Fitting a nanobody to a PqqD family protein

An aspartate sits on one of our target's helices, a negative charge among greasy side chains. The target is a PqqD family protein from a Nitrososphaerota archaeon, possibly just one domain of it.

Here is its sequence: MSVGADYQLSAASSKVALSSRHVKVREEKRGTVIFDTLNEKVYTINETGASILKLLLSGNTLDGTARILAQDYNSDEAAVRSDVIQFVDELAARSLVDKVPAT

And here is our starting nanobody: QVQLVESGGGLVQPGGRLRLSCAASGFAFFLSDMQWYRQSPGTERELVAAIRASGGSTDYGDSVKGRFTISRDNAKTTVYLEMNSLKPEDTATYYCSAEKFIRTYWGRGTQVTVSS

In silico complex, binder last:
Amino acid sequence: MSVGADYQLSAASSKVALSSRHVKVREEKRGTVIFDTLNEKVYTINETGASILKLLLSGNTLDGTARILAQDYNSDEAAVRSDVIQFVDELAARSLVDKVPAT
Amino acid sequence: QVQLVESGGGLVQPGGRLRLSCAASGFAFFLSDMQWYRQSPGTERELVAAIRASGGSTDYGDSVKGRFTISRDNAKTTVYLEMNSLKPEDTATYYCSAEKFIRTYWGRGTQVTVSS
Repeated sequence: MSVGADYQLSAASSKVALSSRHVKVREEKRGTVIFDTLNEKVYTINETGASILKLLLSGNTLDGTARILAQDYNSDEAAVRSDVIQFVDELAARSLVDKVPAT
Repeated sequence: QVQLVESGGGLVQPGGRLRLSCAASGFAFFLSDMQWYRQSPGTERELVAAIRASGGSTDYGDSVKGRFTISRDNAKTTVYLEMNSLKPEDTATYYCSAEKFIRTYWGRGTQVTVSS
């Protein structure tokens, strides 16, 4: 197997998991609320962010999520991918999710 | 770099109409709820119209309902405000804003003046 090919895809070919059992996600009518029960913090996420998170937590890679959303919203896939990556990085910076290898 | 650039403002007679545009760049537009706000000197910035990223549902300030229409074009990464039946009290600087996840971005505004 080519290690170089896997390395080149690692950032966008990753999956996502909640960082710990203390992070809870609750779907709402117009978005999602993330609770960090350990640090007692609450984050609200709009409907589009909720769709991204749902796709990721269902097991899609960042790349796959961006592709699905770009098709659904008739948007440029590269721009959507950049924003999905930024969204995940913002969640990770808050210790809400971790990037996980796809395989 | 996130940028929001408003255009389409100007001087218009009462009863007239204008179409404002807000061109967005530097982020995936479809992730963002988009809004128009306005502010007259000496007042607080007030919400004029909002359009959600998903489904495109809209909301309007009470003073503009039925006269203004917000819309978005995801392929052009642009949000619009169609303003009809303009009144002198609609005179203000109009600002585009984008709300993505937990961040809000603002444009620099475009002036709308409704005067005889």

Numbering runs sequentially along each chain, without an antibody scheme. Every structure, and every verdict on binding, is computed rather than measured.

That aspartate is the target's Asp83, and the nanobody's CDR1 and CDR3 loops meet over it, while CDR2 reaches the target's Arg30. Each swap is made in the binder, on the best design so far, and the residues it touches are the target's.

We begin with alanine 28 to proline, together with aspartate 33 to glycine, both in CDR1. The alanine rests on Asp83 and hydrogen-bonds to it through its backbone; the aspartate lies against Asn46. The pair seems to diminish predicted affinity. No reliable bound structure emerges. Proline has no backbone NH to donate, which may matter, but either swap could be responsible.

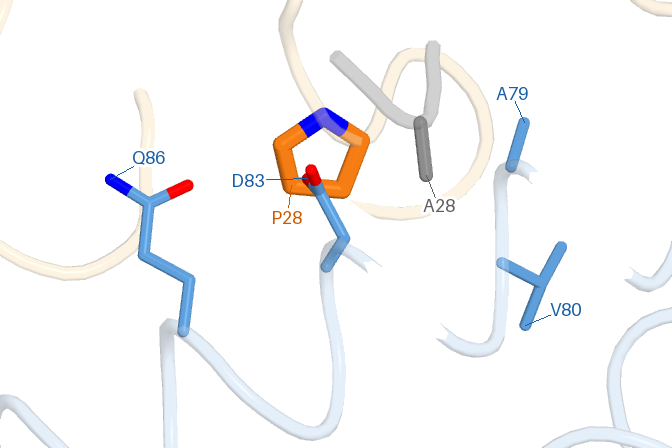
Alanine 28 to proline, overlaid on the earlier pose near Asp83 and Gln86, with the old side chain gray, the new one orange and target residues blue. Here and below, any dashes link polar atoms that lie close in one sampled model; the text counts only contacts that most of the models share.

Next come glycine 55 to aspartate in CDR2 and lysine 100 to histidine in CDR3. The glycine has no lasting contact; the lysine forms a salt bridge with Asp83 and a hydrogen bond with Gln86. If both are introduced, binding is predicted to improve greatly. Asp55 pairs with Arg30, His100 hydrogen-bonds to Asp83, and the binder's Phe101 gains contacts with Asn46 and Thr48. The new charge pair plausibly helps, though we cannot divide the credit. We carry both forward.

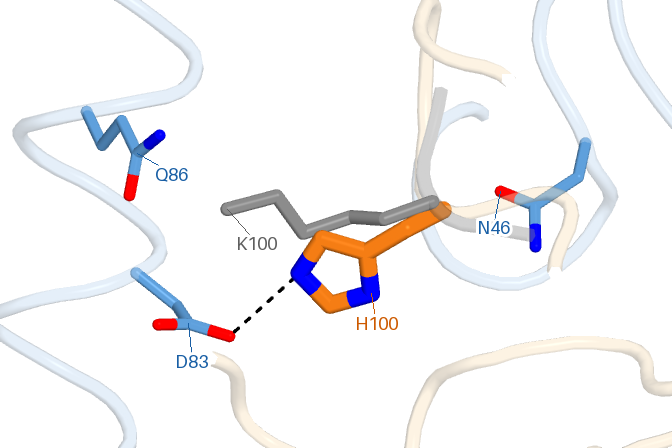
Lysine 100 to histidine, with Asn46, Asp83 and Gln86.

Now take isoleucine 102 to asparagine. This CDR3 isoleucine nestles among Tyr43, Ile45, Phe87, Glu90 and Arg94. Introduced into this binder, the swap is a large predicted setback. The pose shifts, and the asparagine hydrogen-bonds to Val42 and Thr44, keeping only Tyr43 of the old partners. Polar bonds apparently cannot replace that greasy packing.

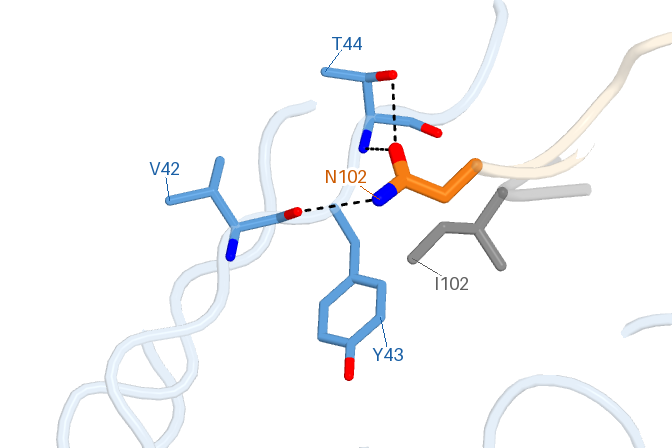
Isoleucine 102 to asparagine, with the old binder overlaid on the new pose beside Val42, Tyr43 and Thr44.

Next door we try arginine 103 to asparagine. The arginine makes a salt bridge with Glu90, although it lies near the positive Arg94. In this mutant, the modelled hold on the target is much weaker. Asparagine still hydrogen-bonds to Glu90, but a neutral amide is probably a poor substitute for a charge.

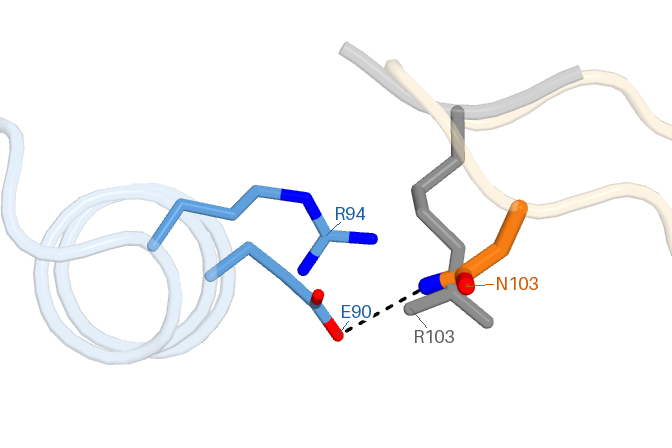
Arginine 103 to asparagine, with Glu90 and Arg94.

Consider phenylalanine 101 to tyrosine. The ring fills a pocket lined by Thr48, Gly49, Ile52, Asp83 and Phe87, while its backbone bonds to Asn46. The swap seems to diminish predicted affinity sharply. Tyrosine keeps those contacts and adds a hydrogen bond to Asp83, so the contacts offer little explanation. Perhaps the longer side chain crowds the pocket.

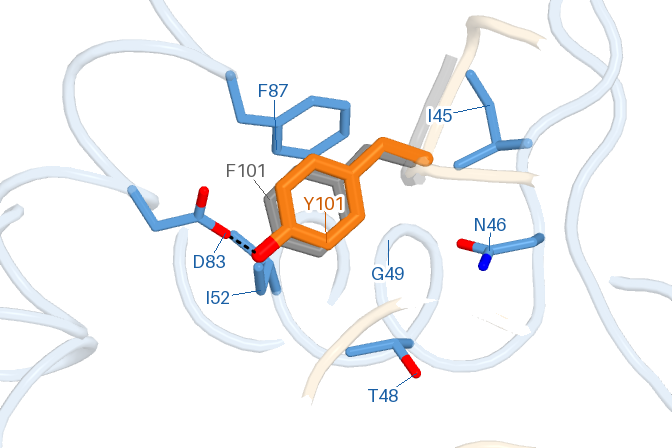
Phenylalanine 101 to tyrosine, among Asn46, Thr48, Gly49, Ile52, Asp83 and Phe87.

What about phenylalanine 101 to isoleucine, in the same pocket? If it is introduced, binding is expected to weaken. Isoleucine reaches Gly49, Ile52 and Phe87 but misses Thr48 and Asp83, suggesting that a branched chain fills this space less well than a flat ring.

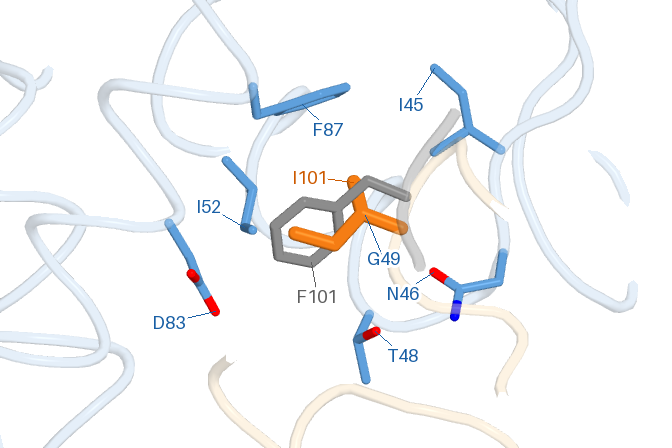
Phenylalanine 101 to isoleucine, among Thr48, Gly49, Ile52, Asp83 and Phe87.

Over in CDR2, we try serine 54 to tyrosine. The serine hydrogen-bonds to Arg30 and Glu47. This swap is a major setback for computed binding. The tyrosine only grazes Glu47 and Tyr73, and the binder's Asp55 ends up near the like-charged Glu47. A small polar residue seems to fit here better.

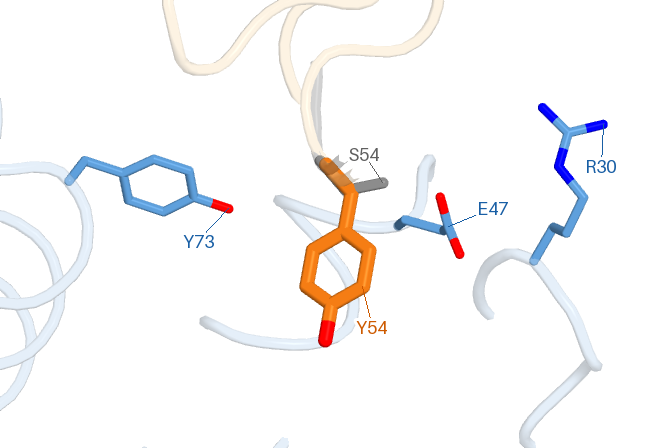
Serine 54 to tyrosine, with Arg30, Glu47 and Tyr73.

We return to Glu90's salt-bridge partner with arginine 103 to serine. In this mutant, the predicted hold is far weaker. Serine scarcely reaches Glu90 or Arg94 and, as with asparagine, the binder's His100 loses its bond to Asp83. The long, charged arginine may steady the whole loop.

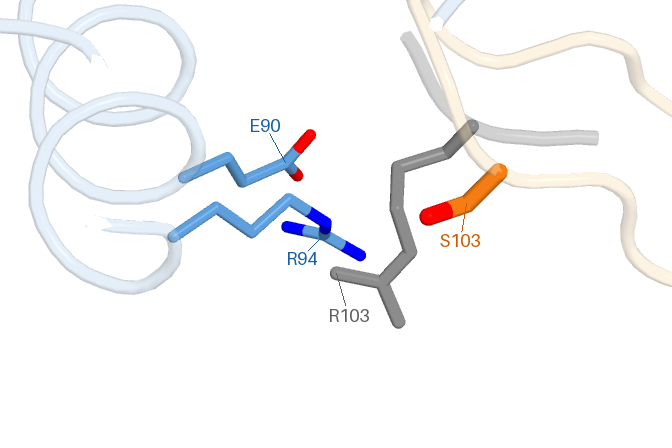
Arginine 103 to serine, with Glu90 and Arg94.

Now comes phenylalanine 101 to histidine, again in the pocket between Gly49 and Phe87. The swap seems to enhance predicted affinity. Histidine keeps all five packing partners and hydrogen-bonds to Asp83 and the backbone of Gly49. Tyrosine also reached Asp83, so the advantage probably lies in making polar bonds from a compact ring. This becomes the best design so far.

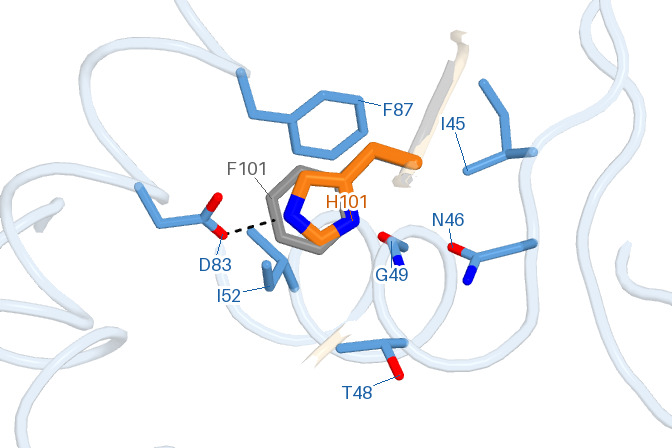
Phenylalanine 101 to histidine, among Asn46, Thr48, Gly49, Ile52, Asp83 and Phe87.

The next mutant combines leucine 31 to aspartate with arginine 103 to leucine. The CDR1 leucine lies against Thr48, Leu69, Tyr73 and Asp83; the arginine pairs with Glu90. If both swaps are introduced, binding is expected to weaken severely. No dependable pose is found. Placing an acid near Asp83 and removing the salt bridge could each contribute.

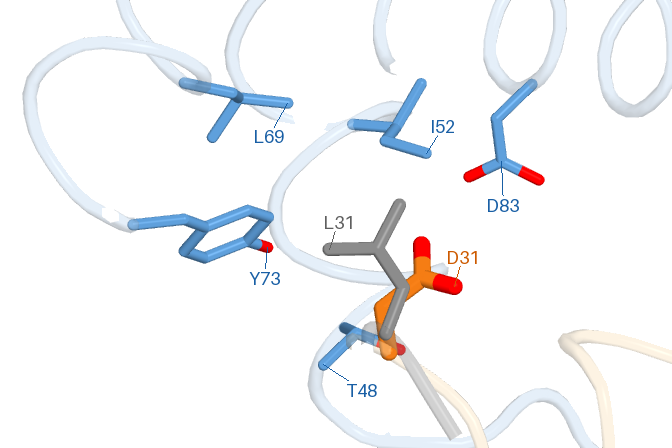
Leucine 31 to aspartate, with Thr48, Leu69, Tyr73 and Asp83.

Then we take leucine 31 to asparagine alone, from that same largely greasy setting. It is a predicted setback for binding. Asparagine hydrogen-bonds to Asp83 but gives up Leu69 and Tyr73, so hydrophobic packing appears to be worth more here.

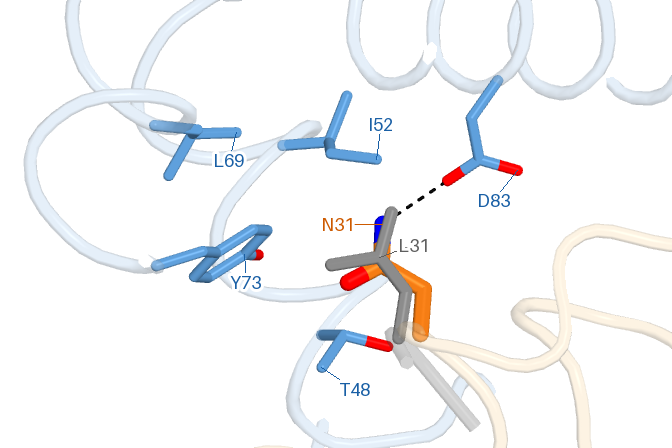
Leucine 31 to asparagine, with Thr48, Leu69, Tyr73 and Asp83.

Now we pair isoleucine 102 to arginine with arginine 103 to asparagine. The old residues cover the patch around Ile45 and Phe87 and bridge to Glu90, respectively. In this mutant, the computed hold is much weaker. The binder has no convincing placement. Asn103 already fared badly alone, so we cannot tell what Arg102 contributes.

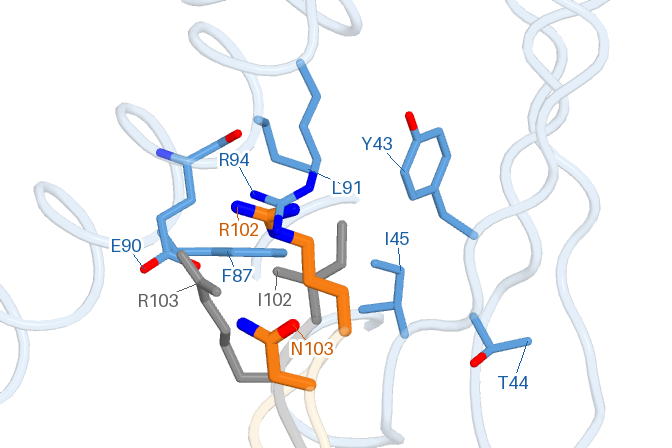
Isoleucine 102 to arginine and arginine 103 to asparagine, overlaid on the earlier pose near Tyr43, Ile45, Phe87, Glu90 and Arg94.

Next is histidine 101 to tryptophan. The histidine sits in its pocket, bonded to Gly49 and Asp83. The swap seems to diminish predicted affinity greatly. Tryptophan adds Val84 and a hydrogen bond to Thr48 but loses both of those bonds, and the binder's Leu31 leaves Leu69 and Asp83. As with tyrosine, the ring is probably too big.

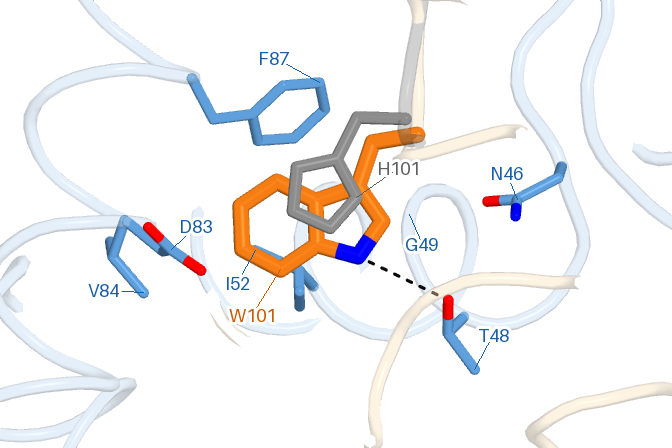
Histidine 101 to tryptophan, among Thr48, Gly49, Ile52, Asp83, Val84 and Phe87.

In CDR1 we combine phenylalanine 30 to serine with leucine 31 to isoleucine. The phenylalanine covers Ser75, Ala79 and Val80; the leucine touches Thr48, Leu69, Tyr73 and Asp83. If both are introduced, modelled binding weakens considerably. Serine offers just a hydrogen bond to Ser75, and the isoleucine side chain meets Tyr73 and Val80. Lost hydrophobic cover is a likely cause, though neither swap is tested alone.

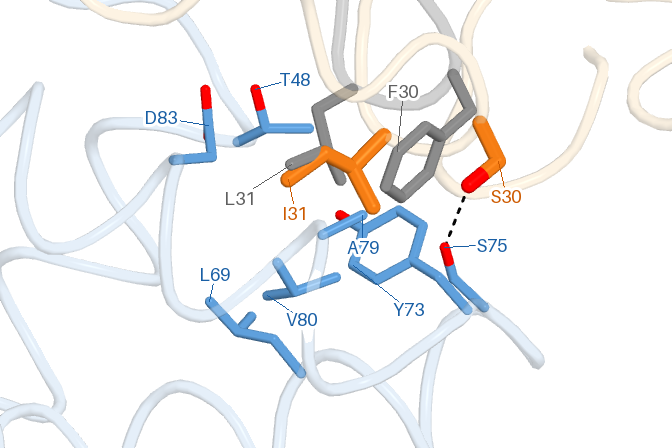
Phenylalanine 30 to serine and leucine 31 to isoleucine, with Thr48, Leu69, Tyr73, Ser75, Val80 and Asp83.

One position along is serine 32 to tyrosine, where the serine merely brushes Asn46. The swap is a large setback for predicted binding. Tyrosine hardly meets Asp83, while the binder's Ala28, Leu31 and Asp33 each lose a contact. Its bulk may disturb the loop.

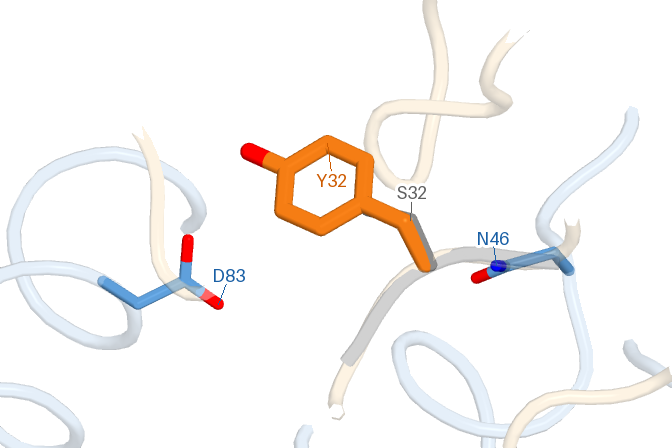
Serine 32 to tyrosine, with Asn46 and Asp83.

Now take glutamate 99 to phenylalanine in CDR3. The glutamate engages the target only through a backbone hydrogen bond to Asn46. In this mutant, the predicted hold is stronger. Phenylalanine keeps that bond and lays its ring on Thr44, Ile45 and Asn46, probably helping by covering surface the glutamate left unused. We keep it.

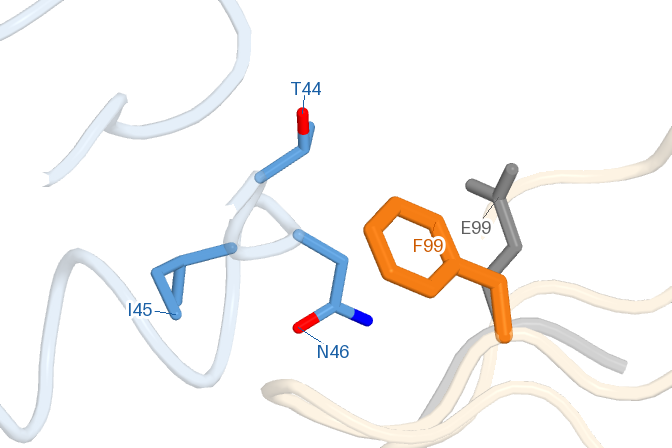
Glutamate 99 to phenylalanine, with Thr44, Ile45 and Asn46.

That gives our best design overall, carrying Asp55, Phe99, His100 and His101. Its modelled interface is confident, and its predicted binding is far better than the start's.

Its sequence is: QVQLVESGGGLVQPGGRLRLSCAASGFAFFLSDMQWYRQSPGTERELVAAIRASDGSTDYGDSVKGRFTISRDNAKTTVYLEMNSLKPEDTATYYCSAFHHIRTYWGRGTQVTVSS

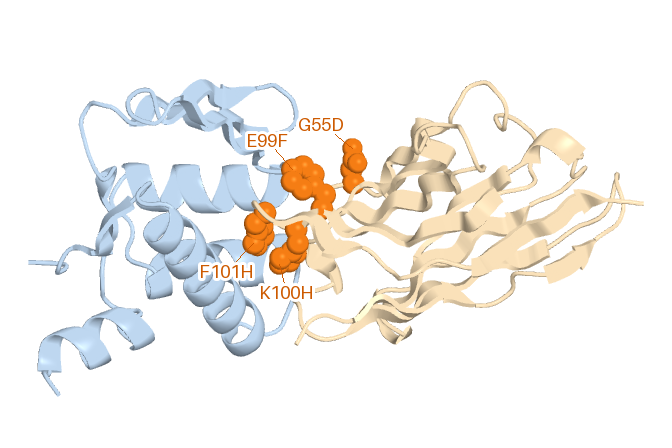
The final complex, with the target pale blue, the binder pale orange and the changed side chains as orange spheres.

So what does this target want? The predictions favor a CDR3 that bonds through its backbone to Asn46, with an aromatic ring at 99 over Thr44 and Ile45, and a compact, polar ring at 101 between Gly49 and Asp83. They favor hydrophobic isoleucine at 102 against Ile45 and Phe87, and arginine at 103 for Glu90. In CDR1, they prefer greasy side chains at 30 and 31, near Tyr73 and Val80. In CDR2, they prefer a small polar residue at 54 beside Glu47. Aspartate at 55, facing Arg30, and histidine at 100, facing Asp83, are supported only as a pair.

The predictions argue against bulk at binder positions 32 and 54, rings larger than phenylalanine at 101, and giving up the Glu90 salt bridge. They also warn against trading hydrophobic packing at 31 or 102 for a new hydrogen bond.